# Side-chain edits at a minibinder interface with elongation factor Ts

This site on elongation factor Ts from Bacillota presents small nonpolar side chains among aromatic and charged ones. A binder must cover the nonpolar surface while leaving nearby charges paired or in water. The starting design, which is the first baseline, is a 63-residue minibinder with three helices. All structures and effects described here are model predictions, untested by experiment.

Target sequence: MAITAAMVKDLREKTGAGMMDCKKALTAVDGDVAKAIDYLREKGIAKAEKKAGRVAAEGAVTAYVSEDAKVGALVEINCETDFAAGNDQFRTLTAKVAKHIADVKPADLDALNNSEIDGKKVSDLITEATATIGEKISLRRFVCYQTEGRLASYIHMGGKIGVLVNLTGGDAELGKDVAMQIAAAAPAAINRDGVDAAALEHEKEVLRKQAEEEGKPAKIIERMVEGRINKFYKEVCLNEQVFVKDPDKTIQDILGDTVVTEFTRFQLGEGIEKKQEDFAAEVKAQMQ

Starting binder: EAERFRFTVRRLRRLMRRVLRNGNSSDALELFRYLMRLYNRAGPRGRRELKRLIREFVRLYFQ

The predicted pose of the binder on its target:
Amino acid sequence: MAITAAMVKDLREKTGAGMMDCKKALTAVDGDVAKAIDYLREKGIAKAEKKAGRVAAEGAVTAYVSEDAKVGALVEINCETDFAAGNDQFRTLTAKVAKHIADVKPADLDALNNSEIDGKKVSDLITEATATIGEKISLRRFVCYQTEGRLASYIHMGGKIGVLVNLTGGDAELGKDVAMQIAAAAPAAINRDGVDAAALEHEKEVLRKQAEEEGKPAKIIERMVEGRINKFYKEVCLNEQVFVKDPDKTIQDILGDTVVTEFTRFQLGEGIEKKQEDFAAEVKAQMQ
Amino acid sequence: EAERFRFTVRRLRRLMRRVLRNGNSSDALELFRYLMRLYNRAGPRGRRELKRLIREFVRLYFQ
């Protein structure tokens, strides 16, 4: 059967596949459009598997919080470009996955990937999106919270940063303010007890070396480090941070009797290898 | 001292405009952390000016 340009164009419009791939599919199935669609999906799945080694640091962080604010999820799904991240299919997928996490509460990423939305595995939905969009799509990480208090979320710039926070009470405005603070200032912990011991020791060593470079006597260096570490705690502990919306207050001040019990902050693409940026160097230069 | 502080404020406004223009999340985080450090170290007069800058940045960045 001769495959016409009109047939190829029609298949491309229906599937989004490249013109050569559409021609190959129609040729392989003797012009049967339904079979050509199936052929393209099978080939696209194989291409998606080959793309698994590519770097995908774009995408979106997406949140879902139930109407009663008792169950919620935060998920990062990556793609290769900002263009794909703005695609309606991608956005629909990320929203669907976020709500699904809250509904089924998977224990880990494997459980999530093997769970089903409308009879289809989440891993298969990711593979199909990769095939259709033509970029590596990765379901990278998630959290799911349940609470007797209140959950709050904050999504910045269409998913560049996402926060999910669990509070023992308060109103929606307090929850939003705390979530926005976490997005803005990226605390490492809620309280001093939660600061990672390795991170604390690293900070002490940096401060110790700074005191040595200032020429301080060895006998007072440890006392100086102790005093300087308090400033470190005020930077990385949520409850001690200056509230960016009202710097006269700390987060502890706006919380009152309310307690933050857990939070997660995802910055899109963080921890995925990239080239260094100039902005941090400029900020550091201004500190001198 | 007043001149040095005024120079710092001009630089901060340039950094704020750049972050607002490009929307870079890592740059915004660095700037927020820097502003908080400055606020914690500043005296009453410096805090008033920094408070205005921080409020302005928060309003525009989180719109």
């Amino acid at each position: 059967m001769a495959i016409t340009a009109a047939m190829v164009k029609d298949l491309r419009e229906k599937t989004g596949a490249g013109m050569m791939d559409c021609k190959k599919a129609l040729t392989a199935v003797d012009g049967d459009v339904a079979k050509a669609i199936d052929y393209l999906r099978e080939k696209g799945i194989a291409k998606a598997e080959k793309k698994a080694g590519r770097v995908a640091a774009e995408g979106a962080v997406t949140a879902y919080v139930s109407e009663d604010a008792k169950v919620g999820a935060l998920v990062e799904i990556n793609c290769e470009t900002d263009f794909a991240a703005g695609n309606d299919q991608f956005r629909t997928l990320t929203a669907k996955v976020a709500k699904h996490i809250a509904d089924v509460k998977p224990a880990d990423l494997d459980a999530l990937n093997n769970s089903e939305i409308d009879g289809k595995k989440v891993s298969d939905l990711i593979t199909e999106a990769t095939a259709t969009i033509g970029e590596k799509i990765s379901l990278r990480r998630f959290v799911c919270y349940q609470t007797e208090g209140r959950l709050a979320s904050y999504i910045h710039m269409g998913g560049k940063i996402g926060v999910l926070v669990n509070l023992t009470g308060g109103d929606a405005e307090l929850g939003k303010d705390v979530a926005m603070q976490i997005a803005a200032a990226a605390p490492a912990a809620i309280n001093r007890d939660g600061v990672d011991a390795a991170a604390l020791e690293h900070e002490k060593e940096v401060l110790r070396k700074q005191a040595e470079e200032e020429g301080k006597p060895a006998k007072i260096i440890e006392r100086m480090v102790e005093g300087r570490i308090n400033k470190f705690y005020k930077e990385v502990c949520l409850n001690e941070q200056v509230f960016v919306k009202d710097p006269d207050k700390t987060i502890q001040d706006i919380l009152g009797d309310t307690v933050v019990t857990e939070f997660t902050r995802f910055q899109l693409g963080e921890g995925i290898e990239k080239k260094q940026e100039d902005f941090a160097a400029e900020v550091k230069a201004q500190m001198q | 001292e007043a001149e040095r502080f005024r120079f710092t404020v001009r630089r901060l406004r340039r950094l704020m405009r750049r972050v607002l223009r490009n929307g870079n999340s890592s740059d915004a985080l660095e700037l927020f952390r820097y502003l908080m450090r400055l606020y914690n170290r500043a005296g009453p007069r410096g805090r008033r000016e920094l408070k205005r800058l921080i409020r302005e940045f928060v309003r525009l960045y989180f719109q």

## The face toward the target's C-terminal segment

L15F, in helix 1, ranks far worse than the baseline. The leucine rests against target F279 and E282, whereas the mutant has no reliably predicted position on the target. The ring may be too bulky here, though there are no new contacts to confirm this.

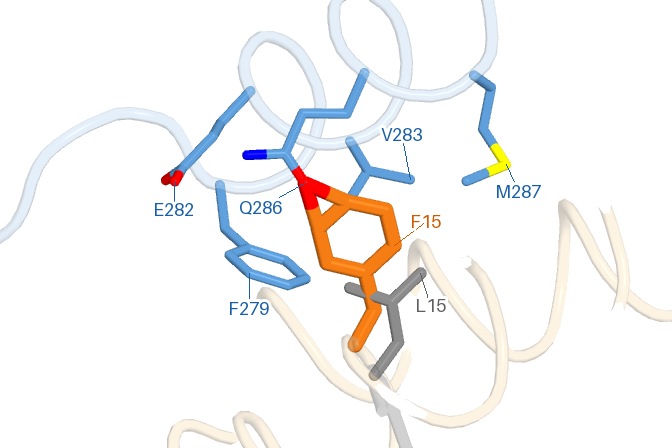
L15F near target F279 and E282, with the old side chain gray, the new one orange and target residues blue. Each close-up shows one of several predicted models, with close polar atoms joined by dashes; the text goes by what most predictions agree on, which may be fewer bonds.

With R18L, Y34D, Y39T and R55D together, the modelled interface deteriorates sharply. In the baseline, binder R18 forms a salt bridge with target E282, binder Y34 lies against target V283, Q286 and M287, and binder Y39 hydrogen-bonds to target D248. Binder R55 only grazes target K245 and D246. This mutant also cannot be placed reliably. Lost polar partners and an aspartate facing nonpolar surface are plausible causes, but no single edit can be blamed.

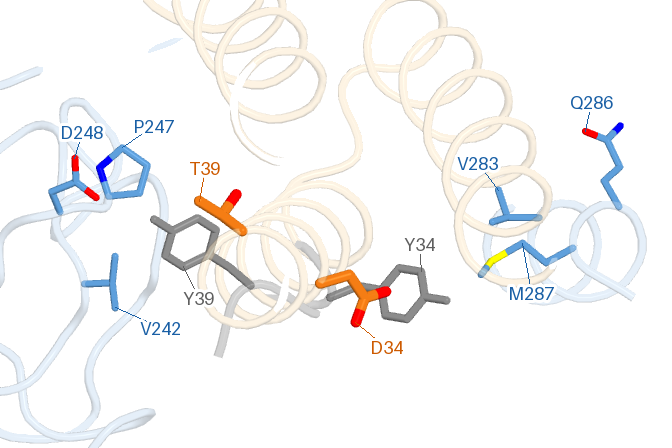
Y39T and Y34D with target V242, P247, D248, V283, Q286 and M287.

The mutant combining L15N, R18E, D27W and R37Y comes out behind in the prediction. The binder shifts, and its positions 15, 18 and 27 leave target F279, with the tryptophan settling on target I45, A46 and E49. Binder Y37 cannot keep the arginine's salt bridge to target E235. The new packing apparently fails to offset these losses, and the starting design remains the baseline.

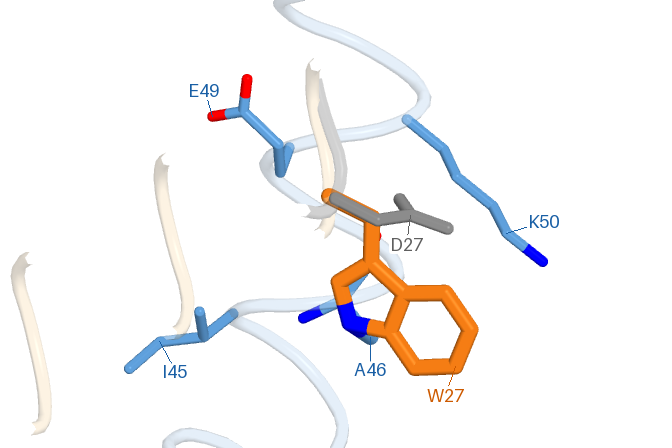
D27W with target I45, A46 and E49, the old binder superimposed on the new pose.

## The nonpolar patch and its rim

I54M, in helix 3, is predicted to stabilize the complex and is carried forward. Both side chains contact target V244 and P247, but unbranched, flexible methionine may fit them more easily. Elsewhere, binder M36 reaches target Q241, and binder R41 no longer sits close to the like charge of target K231.

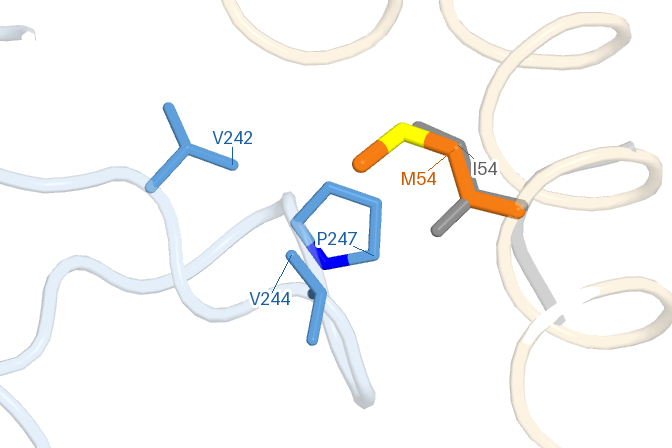
I54M with target V242, V244 and P247, the old binder superimposed on the new pose.

The modelled interface improves with S25V, in helix 2, which joins the baseline. Valine keeps the serine's contacts with target I161 and Q267 and adds target K160. Its methyl groups probably suit the isoleucine and the lysine's hydrocarbon stem better than a hydroxyl does.

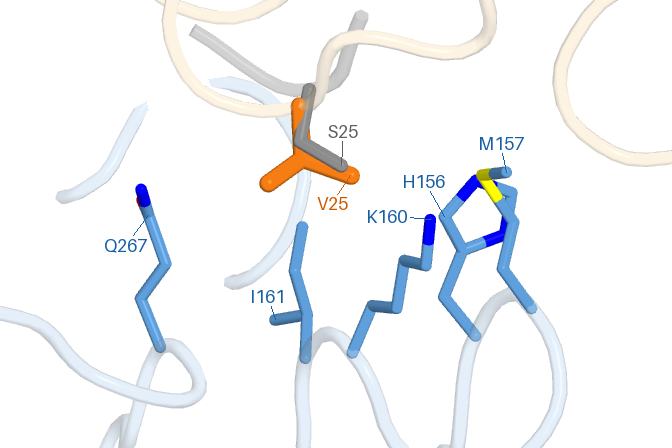
S25V with target K160, I161 and Q267.

At the neighboring position, S26E ranks about level with the baseline and is not adopted. Glutamate hydrogen-bonds to target Q267 as serine does, and its charge finds no new partner in this pose.

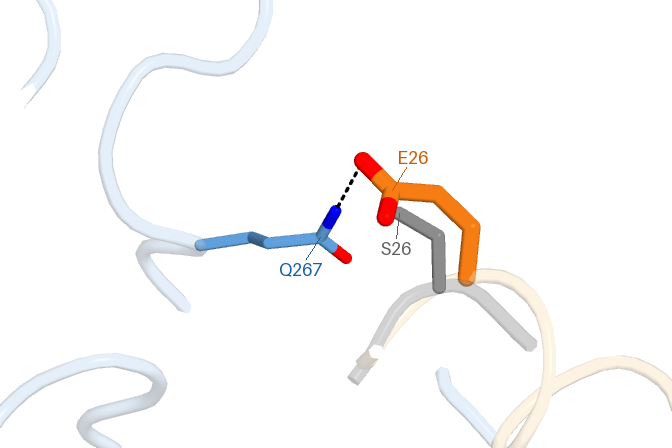
S26E with target Q267.

Together, N24D, F32M and Y34L come out ahead in the prediction, and all are kept. Binder loop position 24 has no lasting target contact before or after. In helix 2, methionine takes over the phenylalanine's place on target A184 and V244, while leucine retains target V283 and M287 and adds Q286. Binder L29 moves onto target I161 and A184, and binder Y39 gains a hydrogen bond to the backbone of target P247. Aliphatic side chains may let the helix seat better than rings do, although the edits' contributions cannot be separated.

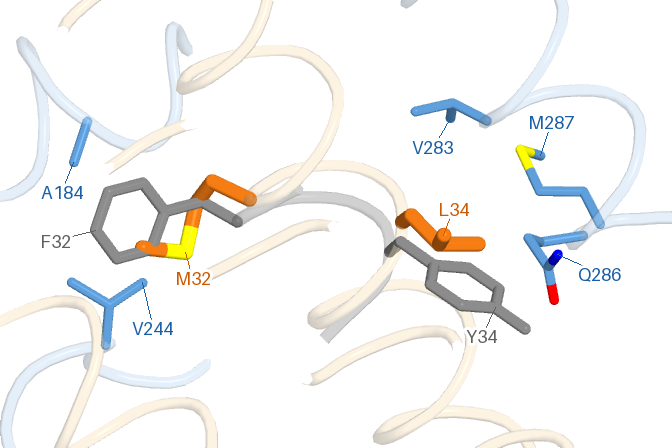
Y34L and F32M with target A184, V244, V283, Q286 and M287.

M36L, in helix 2, leaves the ranking essentially unchanged, so methionine stays. Leucine still covers target A185 and V244 but loses Q241 and V242. Binder M54 picks up target V242, which may compensate for the shorter side chain.

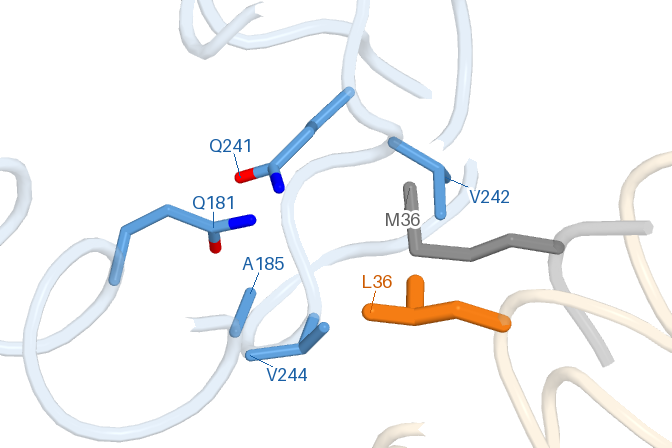
M36L with target A185, Q241, V242 and V244.

## Helix 3 and the surface around target M180

The mutant carrying L12A, L15A, S26E and F62W ranks better and becomes the baseline. In helix 1, position 12 has no persistent target contact either way, and alanine at 15 gives up target F279 and E282. The pose shifts, and binder E26 now reaches target K50, forms a salt bridge with target R54 and hydrogen-bonds to target Q267. In helix 3, tryptophan keeps the phenylalanine's contacts with target H156, M180 and A184 and extends its packing to Y154, I161 and A183. The broader ring and the new charge pair are both plausible contributors, but this mutant isolates neither.

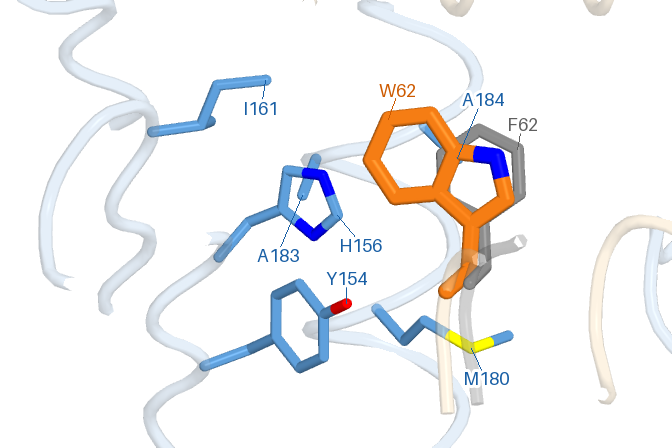
F62W with target Y154, H156, I161, M180, A183 and A184.

V58L, one turn away in helix 3, is predicted to destabilize the complex and is dropped. Leucine meets target M180, V244 and K245, just as valine does. However, binder E26 loses its salt bridge, and binder Y39 loses target V242 and its bond to the backbone of target P247. The extra carbon may push the binder slightly out of place.

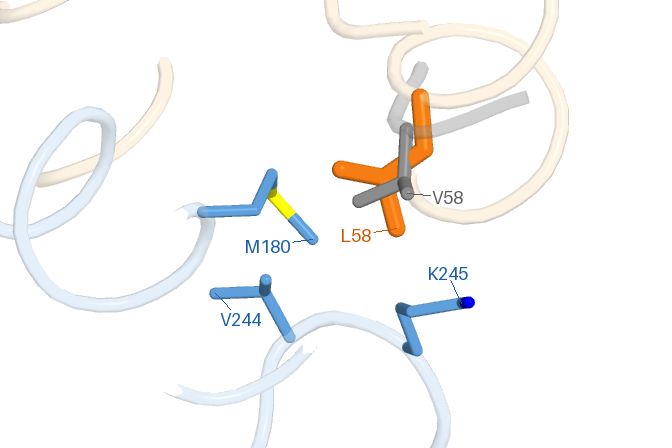
V58L with target M180, V244 and K245.

Combining M36Y, R37E and W62M puts the mutant far behind in the prediction, and the baseline stands. Binder Y36 preserves the methionine's packing and adds hydrogen bonds to target Q181 and the backbone of target V242. Binder E37, however, replaces a salt bridge to target E235 with a like charge, and binder M62 no longer reaches target I161. Binder L29 also loses target I161 and A184. Charge repulsion, reduced coverage and crowding by the tyrosine could each contribute.

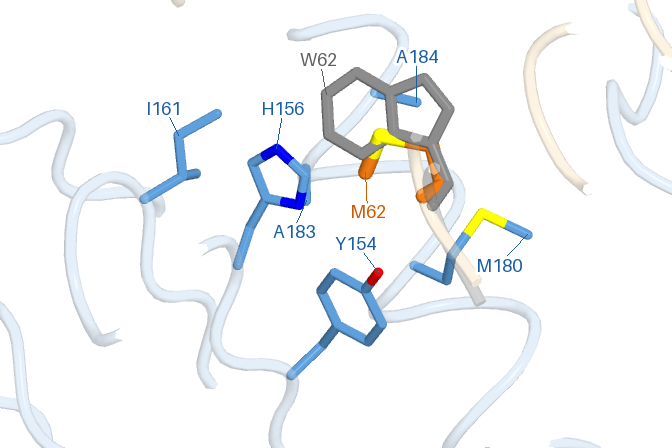
W62M with target Y154, H156, I161, M180, A183 and A184.

## The polar edges and binder position 36

E30A, in helix 2, is predicted neither to stabilize nor to destabilize the complex appreciably, and is not retained. Neither side chain makes sustained contact with the target, which probably explains the tolerance. The salt bridge from binder E26 to target R54 disappears without evident cost.

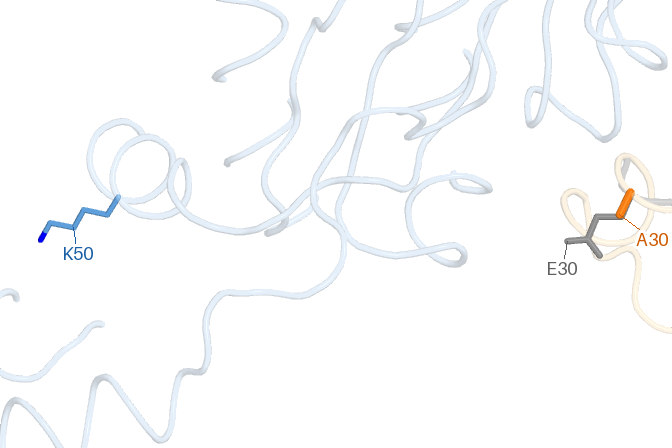
E30A near target K50.

The modelled interface holds steady with Y61H, in helix 3, and the baseline keeps its tyrosine. Either residue lies against target H156 and hydrogen-bonds to it, suggesting that a smaller polar ring serves equally well.

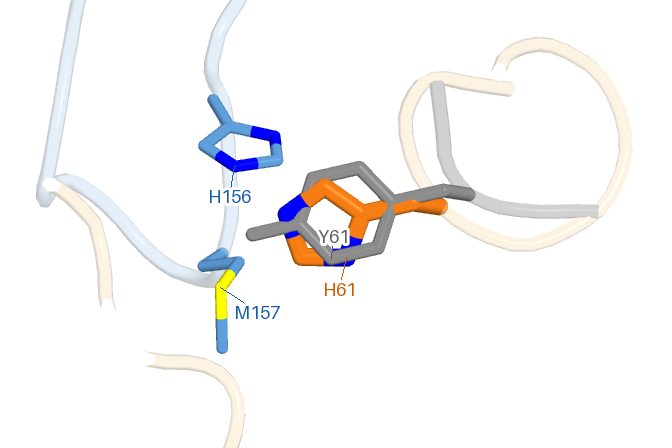
Y61H with target H156 and M157.

E30A, M36I and Y61H together come out about even with the baseline and are not carried forward. Binder position 30 still has no stable partner, and the histidine keeps the contacts with target H156. Isoleucine covers target A185, V242 and V244 but misses Q241. Salt bridges from binder E26 to target R54 and from binder K51 to target D246 are lost, so neither appears essential.

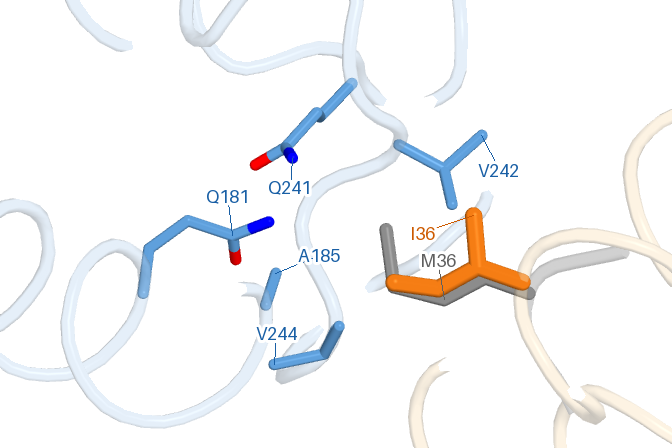
M36I with target A185, Q241, V242 and V244.

## The whole interface

The best design carries L12A, L15A, N24D, S25V, S26E, F32M, Y34L, I54M and F62W. It ranks far better than the start, and its interface is predicted with confidence.

Final binder: EAERFRFTVRRARRAMRRVLRNGDVEDALELMRLLMRLYNRAGPRGRRELKRLMREFVRLYWQ

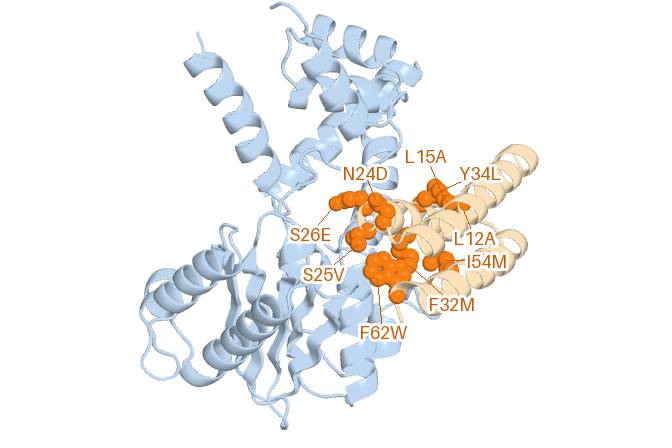
The final complex, with the target pale blue, the binder pale orange and side chains that differ from the start as orange spheres.

The predictions favor a nonpolar face on helices 2 and 3. Binder M32, M36, M54 and V58 surround target V244, binder V25 and L29 cover target I161, and binder W62 spreads across the surface around target M180. Valine at 25 and methionine at 54 have support from single edits, while tryptophan at 62 gains only in combination. Position 36 accepts methionine, leucine or isoleucine, position 61 takes tyrosine or histidine, and position 30 needs no charge.

At the rim, the favored design sets binder R37 against target E235, and binder Y39 and K51 against target D248. The predictions argue against enlarging binder position 15 to phenylalanine or 58 to leucine. Less certainly, because these edits come in groups, they also disfavor acidic side chains at binder positions 34 and 37.